How does a small protein grip a surface where oily side chains lie among charged and polar ones? The target here, a DUF1190 domain-containing protein from Phyllobacteriaceae, offers such a patch, spread over helices, strands and loops. A binder has to cover the nonpolar parts without leaving buried polar groups short of partners.

The target sequence: MKRSVAVSLVIMGAASLAACQDEAVDSAVYSSVDECIAGKIYTAEKCETDFRTAVTMHEKVAPAFQSKEDCEAEFGANQCTQPTEQHASGGFPFLPILAGYMIGRTLGGPAAAVPAQPVYRQAGTGAYVNAGGNTVARTTGPVKVSTSSPVAKTPAATTRTMARGGFGSRSMGVSA

The starting design, a 68-residue minibinder: DDDDDDDDDVLRLPYKDDNGKEPPLYAMSYKNKYYLYVLKNGKFIPLPKKERKKYIKIFKKLRRERRQ

Modelled complex:
């Protein structure tokens, strides 16, 4: 009987439809704290708190590249920098410069729906993407996020560098 | 001392770059680290290393004044 799993559809094996897409949460992408405040959707305190969260998360989760050239191929000329301290991947990789952040949201209860997190601007598309390479928005402002989206998950710490073409396809498994 | 983990505030500091422009400078502390970013052309550029000591002092002064 398929009905026994129909309501939430086999979330484990086939989050194909229902449960994964039944909840969409209003969030937003902003390129500055001032833009967030000017949007008048979130309080100044929320805008600042989520910015702090994204900035402190950025050092840990940003995609890391062994060479400047590989990073710039993804994020653009002069859009990559090295950390001043040794990175968890070992050494001093190239990271994209932070371009903005997402507003964190919960669904009125204890469930976290969308984490506050850093976003980066891809050179080829101009899109804002999270640390995992998932497109979150083409422009700043309000967005809707499915709770089943990869964007709804806290980004993982980056412990390995990647090669040219590895970002946006972290699941490819091509680790250097 | 007085620089433990209790300062989560984000402050916008006055800043003038080498070209005389005044882009926003955001400063904060977390877990004994200072984060200083200048917003230019939609990007958060780390404050140049040569300027960090000056602006960390300004941040600490303003943070102290707000804690009263």
């Amino acid at each position: 009987m398929k009905r026994s799993v129909a309501v939430s559809l086999v979330i484990m094996g086939a989050a194909s439809l229902a449960a994964c897409q039944d909840e969409a949460v209003d969030s937003a992408v902003y390129s500055s704290v001032d833009e967030c405040i000017a949007g008048k959707i979130y309080t100044a305190e929320k805008c600042e708190t989520d910015f702090r969260t994204a900035v402190t998360m950025h050092e840990k989760v940003a995609p890391a590249f062994q060479s400047k050239e590989d990073c710039e191929a993804e994020f653009g000329a002069n859009q990559c920098t090295q950390p001043t301290e040794q990175h968890a991947s070992g050494g001093f990789p190239f990271l994209p410069i932070l371009a903005g952040y997402m507003i964190g949201r919960t669904l009125g209860g204890p469930a976290a729906a969308v984490p506050a997190q850093p976003v980066y601007r891809q050179a080829g598309t101009g899109a804002y993407v999270n640390a995992g390479g998932n497109t979150v928005a083409r422009t700043t402002g309000p967005v809707k996020v499915s709770t089943s989206s990869p964007v709804a998950k806290t980004p993982a710490a980056t412990t390995r560098t990647m090669a040219r073409g590895g970002f946006g396809s972290r699941s490819m498994g091509v680790s250097a | 001392d007085d620089d433990d983990d209790d300062d989560d505030d984000v402050l916008r500091l006055p800043y003038k770059d080498d070209n005389g422009k005044e882009p926003p400078l955001y400063a904060m502390s977390y877990k004994n680290k200072y984060y200083l970013y200048v917003l230019k052309n939609g990007k958060f550029i780390p404050l140049p290393k040569k300027e960090r000591k000056k602006y960390i002092k300004i941040f600490k002064k303003l943070r102290r004044e707000r804690r009263q």

All structures here are computed, and every statement about binding comes from a prediction rather than a measurement. Each step makes substitutions in the binder's running best and is compared with it.

What comes of changing lysine 33 to arginine and glycine 42 to threonine? Lys33 forms a salt bridge with the target's Glu85, while Gly42 grazes its Ala99. The pair is predicted to be tolerated, without gain, and the starting design stays. Arg33 reaches the target's Glu59 as well as Glu85, but Thr42 makes only glancing contact.

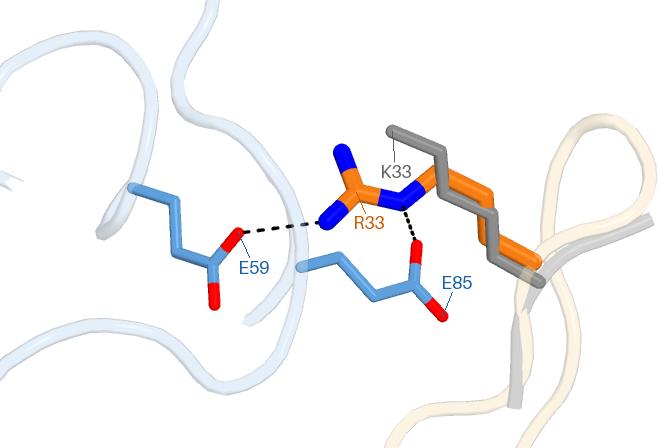
Lysine 33 to arginine beside the target's Glu59 and Glu85, with the old side chain gray, the new one orange and target residues blue. Only one of the repeated predictions is pictured each time, with dashes for its possible hydrogen bonds; a bond that most other predictions lack is treated as absent in the text.

How about tyrosine 26 to lysine together with leucine 39 to lysine? Tyr26 rests on the target's Val33 and Phe51 and hydrogen bonds to its Asp34; Leu39 brushes its Ser31 and Ser32. This variant ranks far worse and is dropped. It has no reliable modelled pose, though trading a ring for a charge over nonpolar surface is a plausible cost.

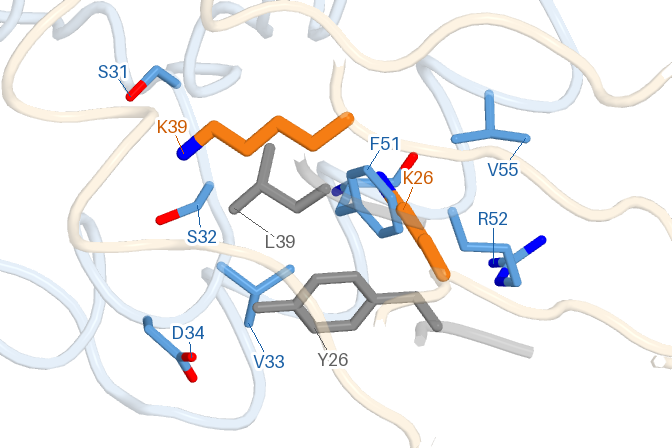
Tyrosine 26 and leucine 39 to lysine, laid onto the earlier pose, near the target's Ser31, Ser32, Val33, Asp34 and Phe51.

Does the binder take to leucine 39 to valine with phenylalanine 44 to tyrosine? Leu39 is marginal, but Phe44 lies against the target's Ser31, Ser32, Phe51, Leu98 and Ala99, and shares a backbone hydrogen bond with Leu98. The pair comes out behind in the prediction and is discarded. Its placement is uncertain, so contacts cannot assign the blame.

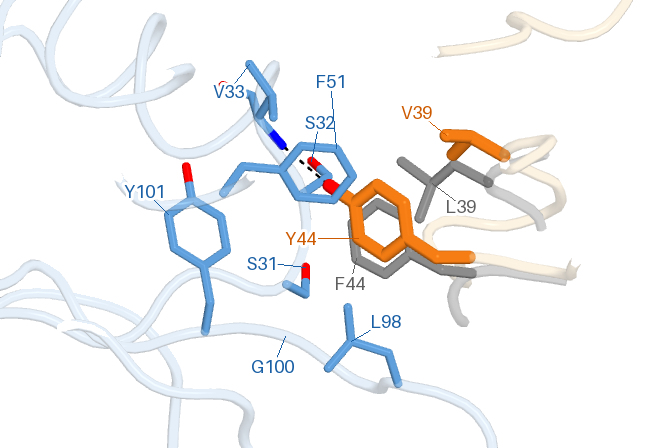
Phenylalanine 44 to tyrosine and leucine 39 to valine, with the target's Ser31, Ser32, Val33, Phe51 and Leu98.

What happens on changing methionine 28 to tyrosine? Met28 sits on a target helix, against Phe51, Arg52 and Val55. The substitution is expected to reduce affinity, so methionine stays. No dependable pose emerges; perhaps a ring tipped with a hydroxyl fits poorly here.

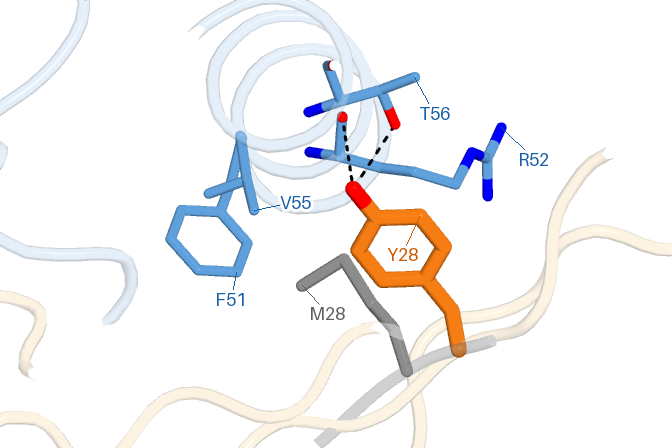
Methionine 28 to tyrosine beside the target's Phe51, Arg52, Val55 and Thr56.

And lysine 43 to tyrosine? Lys43 hydrogen bonds to the target's Gln79 and lies along its Ile97 and Ala99. The variant ranks far better and becomes the running best. Tyr43 gives up the hydrogen bond but covers the same residues and also the target's Arg121. A broad ring probably suits this partly nonpolar surface better than a flexible, charged chain.

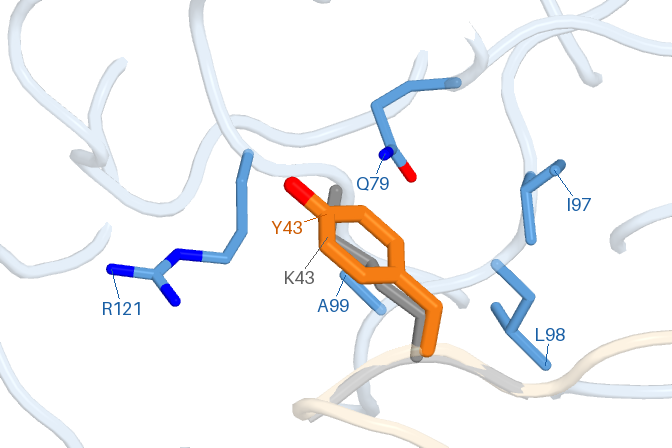
Lysine 43 to tyrosine among the target's Gln79, Ile97, Leu98, Ala99 and Arg121.

What follows from aspartate 6 to glutamate plus arginine 12 to lysine? Asp6 has no lasting target contact, and Arg12 pairs with the target's Asp34. Predicted affinity is about level, and neither is adopted. Glu6 remains unengaged and Lys12 keeps the salt bridge, suggesting that either positive side chain serves.

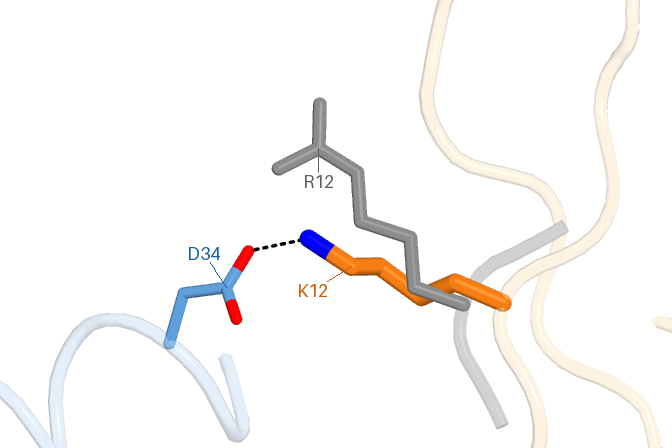
Arginine 12 to lysine opposite the target's Asp34.

How does tyrosine 43 to histidine fare? Tyr43 spans the target's Gln79, Ile97, Ala99 and Arg121. Histidine ranks worse, so tyrosine remains. His43 recovers a hydrogen bond to Gln79 but misses Arg121, which hints that coverage matters more here than that bond.

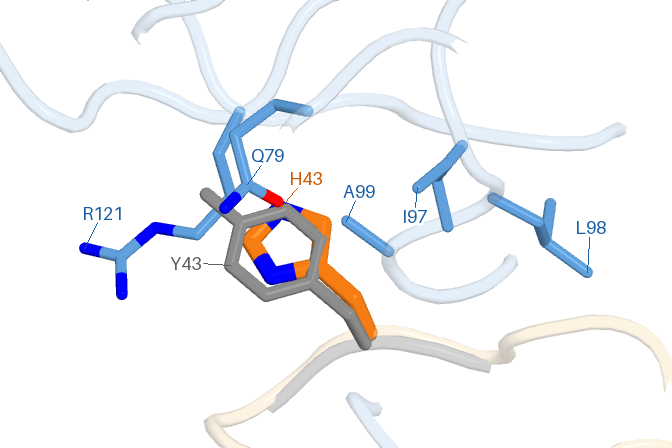
Tyrosine 43 to histidine with the target's Gln79, Ile97, Leu98, Ala99 and Arg121.

What about methionine 28 to phenylalanine alongside leucine 39 to tyrosine? Met28 meets the target's Phe51, Arg52 and Val55, while Leu39 hardly reaches its Ser31 and Ser32. The pair is predicted to be advantageous, and both are carried forward. Phe28 lies on the target's Arg52, Val55 and Thr56; Tyr39 settles against both serines and hydrogen bonds to the Ser31 backbone. The binder's Tyr37 also gains a hydrogen bond to the target's Glu59, though Tyr26 and Ile45 lose some packing. Fuller coverage may explain the gain, but neither substitution can be credited alone.

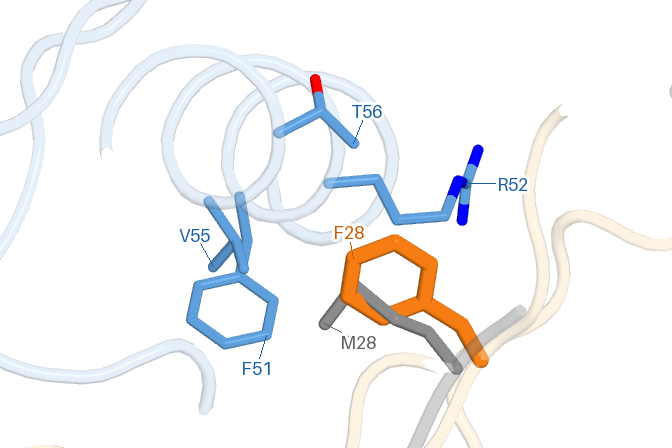
Methionine 28 to phenylalanine against the target's Phe51, Arg52, Val55 and Thr56.

What if we change tyrosine 37 to methionine and tyrosine 43 to methionine? Tyr37 touches the target's Val55 and bonds to its Glu59; Tyr43 covers its Gln79, Ile97 and Ala99. The prediction puts this variant far behind, and both tyrosines stay. Without a trustworthy pose, we can only suspect that flexible chains replace these rings poorly.

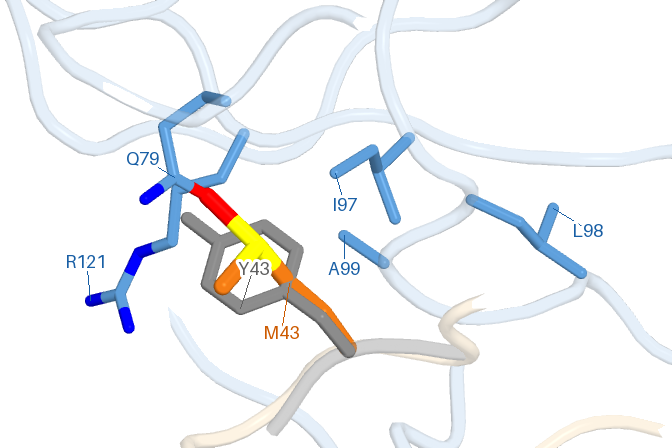
Tyrosine 43 to methionine near the target's Gln79, Ile97, Leu98, Ala99 and Arg121.

Where do tyrosine 35 to arginine and tyrosine 43 to phenylalanine lead? Tyr35 lies across the target's Val55, Thr56 and Glu59, and Tyr43 on its Gln79, Ile97 and Ala99. Together they are predicted to be very damaging and are set aside. Phe43 keeps those contacts, whereas Arg35 swaps its packing for a salt bridge to Glu59, which the binder's Lys33 and Tyr37 stop bonding to. That points toward position 35, although the missing hydroxyl at 43 may also count.

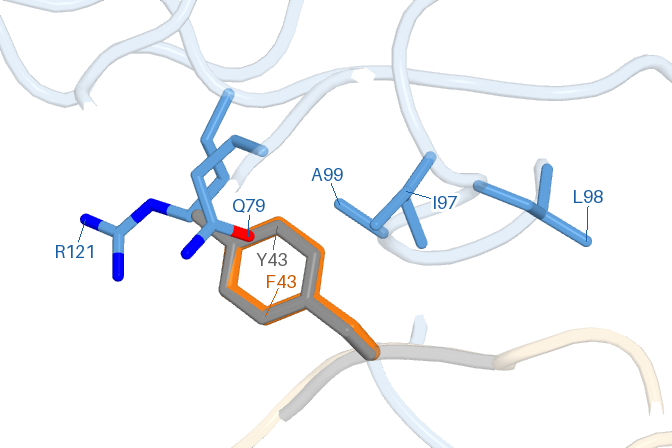
Tyrosine 43 to phenylalanine beside the target's Gln79, Ile97, Leu98, Ala99 and Arg121.

What is the effect of aspartate 8 to glutamate with phenylalanine 28 to glutamine? Asp8 holds the target's Arg52 through a salt bridge and a backbone hydrogen bond; Phe28 covers its Arg52, Val55 and Thr56. Expected affinity falls sharply, and the pair is rejected. The pose is unresolved, but losing the nonpolar ring seems a likelier cause than lengthening an acid.

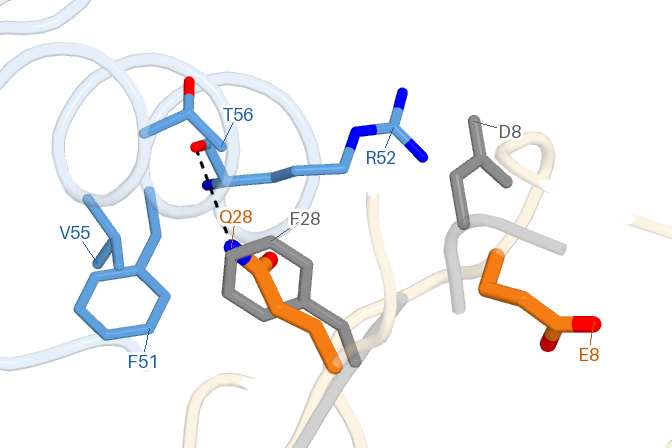
Phenylalanine 28 to glutamine and aspartate 8 to glutamate, with the target's Phe51, Arg52, Val55 and Thr56.

What does phenylalanine 44 to tyrosine do by itself? Phe44 now touches the target's Ser31, Ser32, Phe51 and Leu98, with the backbone bond to Leu98 intact. Tyrosine ranks worse and is not kept. It preserves most of this and adds hydrogen bonds to the backbone of the target's Ser31 and Val33, so the contacts do not explain the loss.

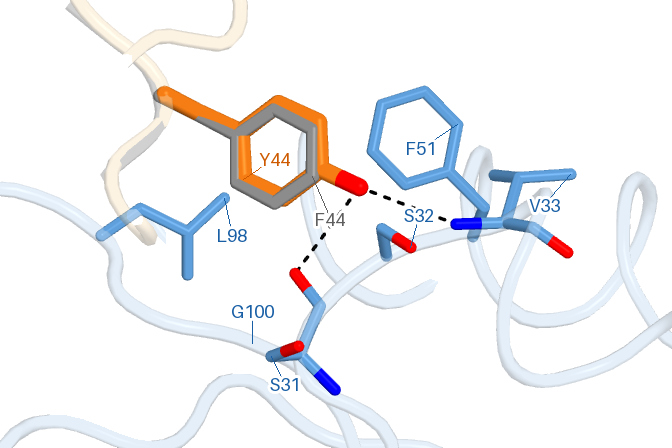
Phenylalanine 44 to tyrosine among the target's Ser31, Ser32, Val33, Phe51, Leu98 and Gly100.

How does a charge reversal, aspartate 8 to arginine, play out? Asp8 has its salt bridge and backbone bond to the target's Arg52. The prediction scarcely moves, and aspartate stays. Arg8 loses the salt bridge but retains the backbone bond and packing, so the charge pair apparently contributes little.

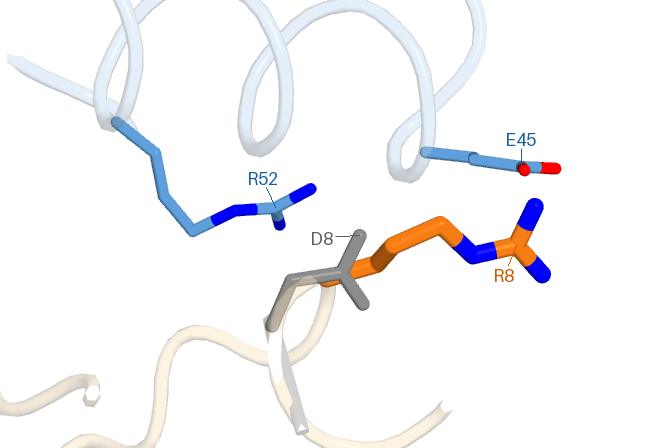
Aspartate 8 to arginine near the target's Glu45 and Arg52.

What about proline 23 to tyrosine combined with phenylalanine 44 to asparagine? Pro23 makes no consistent target contact, while Phe44 sits among the target's Ser31, Ser32, Phe51 and Leu98. This pair is expected to enhance affinity and joins the running best. Tyr23 is also unengaged. Asn44 keeps the Leu98 contacts and hydrogen bonds to the Ser31 backbone. The binder's Arg12 and Tyr26 engage the target's Asp34 more fully, while Tyr37 and Tyr39 lose their hydrogen bonds to its Glu59 and Ser31 backbone, respectively. A smaller residue at 44 may let the binder reseat, but Tyr23 could equally act through the fold.

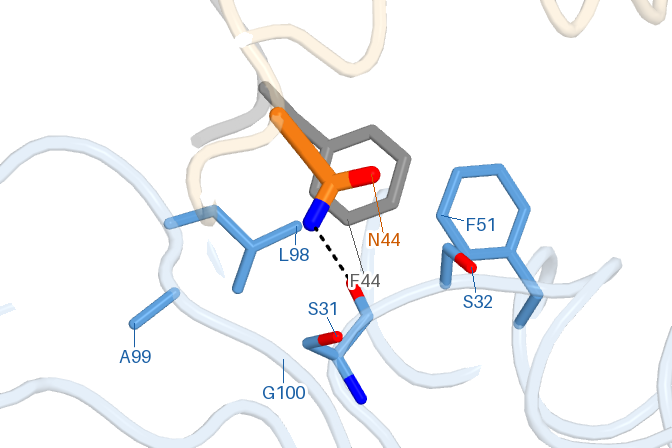
Phenylalanine 44 to asparagine with the target's Ser31, Ser32, Phe51, Leu98, Ala99 and Gly100.

Does aspartate 8 to valine matter? Asp8 now holds the target's Arg52 only through its backbone. Valine is predicted to be neutral and is not taken up. It makes the same bond, which needs no particular side chain.

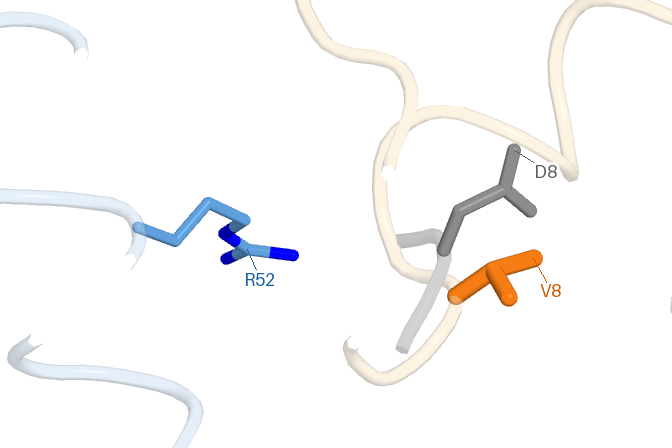
Aspartate 8 to valine beside the target's Arg52.

What results from aspartate 8 to asparagine with tyrosine 26 to glutamate? Asp8 has its backbone bond to the target's Arg52, and Tyr26 covers the target's Val33, Asp34 and Phe51, hydrogen bonding to Asp34's side chain and backbone. The variant comes out behind in the prediction and is dropped. Asn8 only rests against Arg52, while Glu26 loses the hydrogen bonds and brings negative charge close to Asp34. Given how tolerant position 8 has been, Glu26 is the likelier cause.

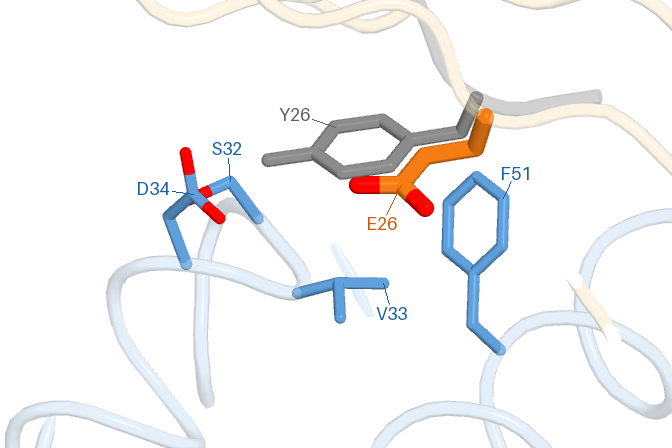
Tyrosine 26 to glutamate near the target's Ser32, Val33, Asp34 and Phe51.

The best design overall carries Tyr23, Phe28, Tyr39, Tyr43 and Asn44. It ranks far better than the start, with a confidently predicted interface.

Its sequence: DDDDDDDDDVLRLPYKDDNGKEYPLYAFSYKNKYYLYVYKNGYNIPLPKKERKKYIKIFKKLRRERRQ

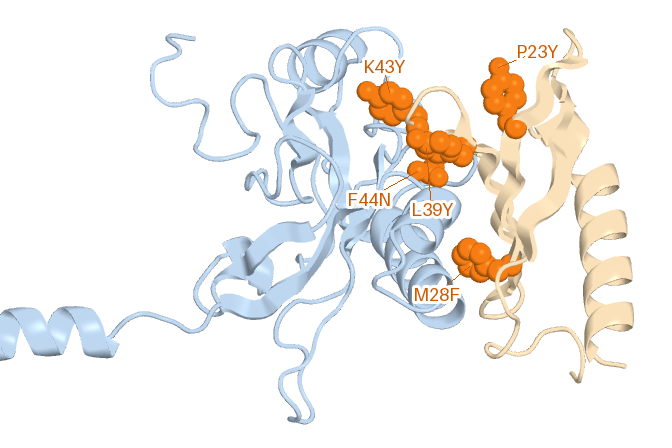
The final complex, with the target pale blue, the binder pale orange and side chains that differ from the start as orange spheres.

For this target, the predictions favor binder strands bearing aromatic side chains. Tyrosine at 43, over the target's Gln79, Ile97 and Ala99, has the clearest support. Phe28, Tyr30, Tyr35 and Tyr37 cover the target helix around Val55 and Thr56, and Tyr39 meets its Ser31 and Ser32. The target's Asp34 is served by tyrosine at 26 and a positive side chain at 12. Position 44 keeps a backbone bond to the target's Leu98 and is favored as asparagine, at least alongside Tyr23, while position 8 accepts varied chemistry.

The predictions disfavor tyrosine at 28 or 44 and histidine at 43. They also warn, through paired substitutions only, against charge at 26 or 35, glutamine at 28 and methionine at 37 or 43. An extra salt bridge or hydrogen bond is not, by itself, a reason to expect tighter binding here.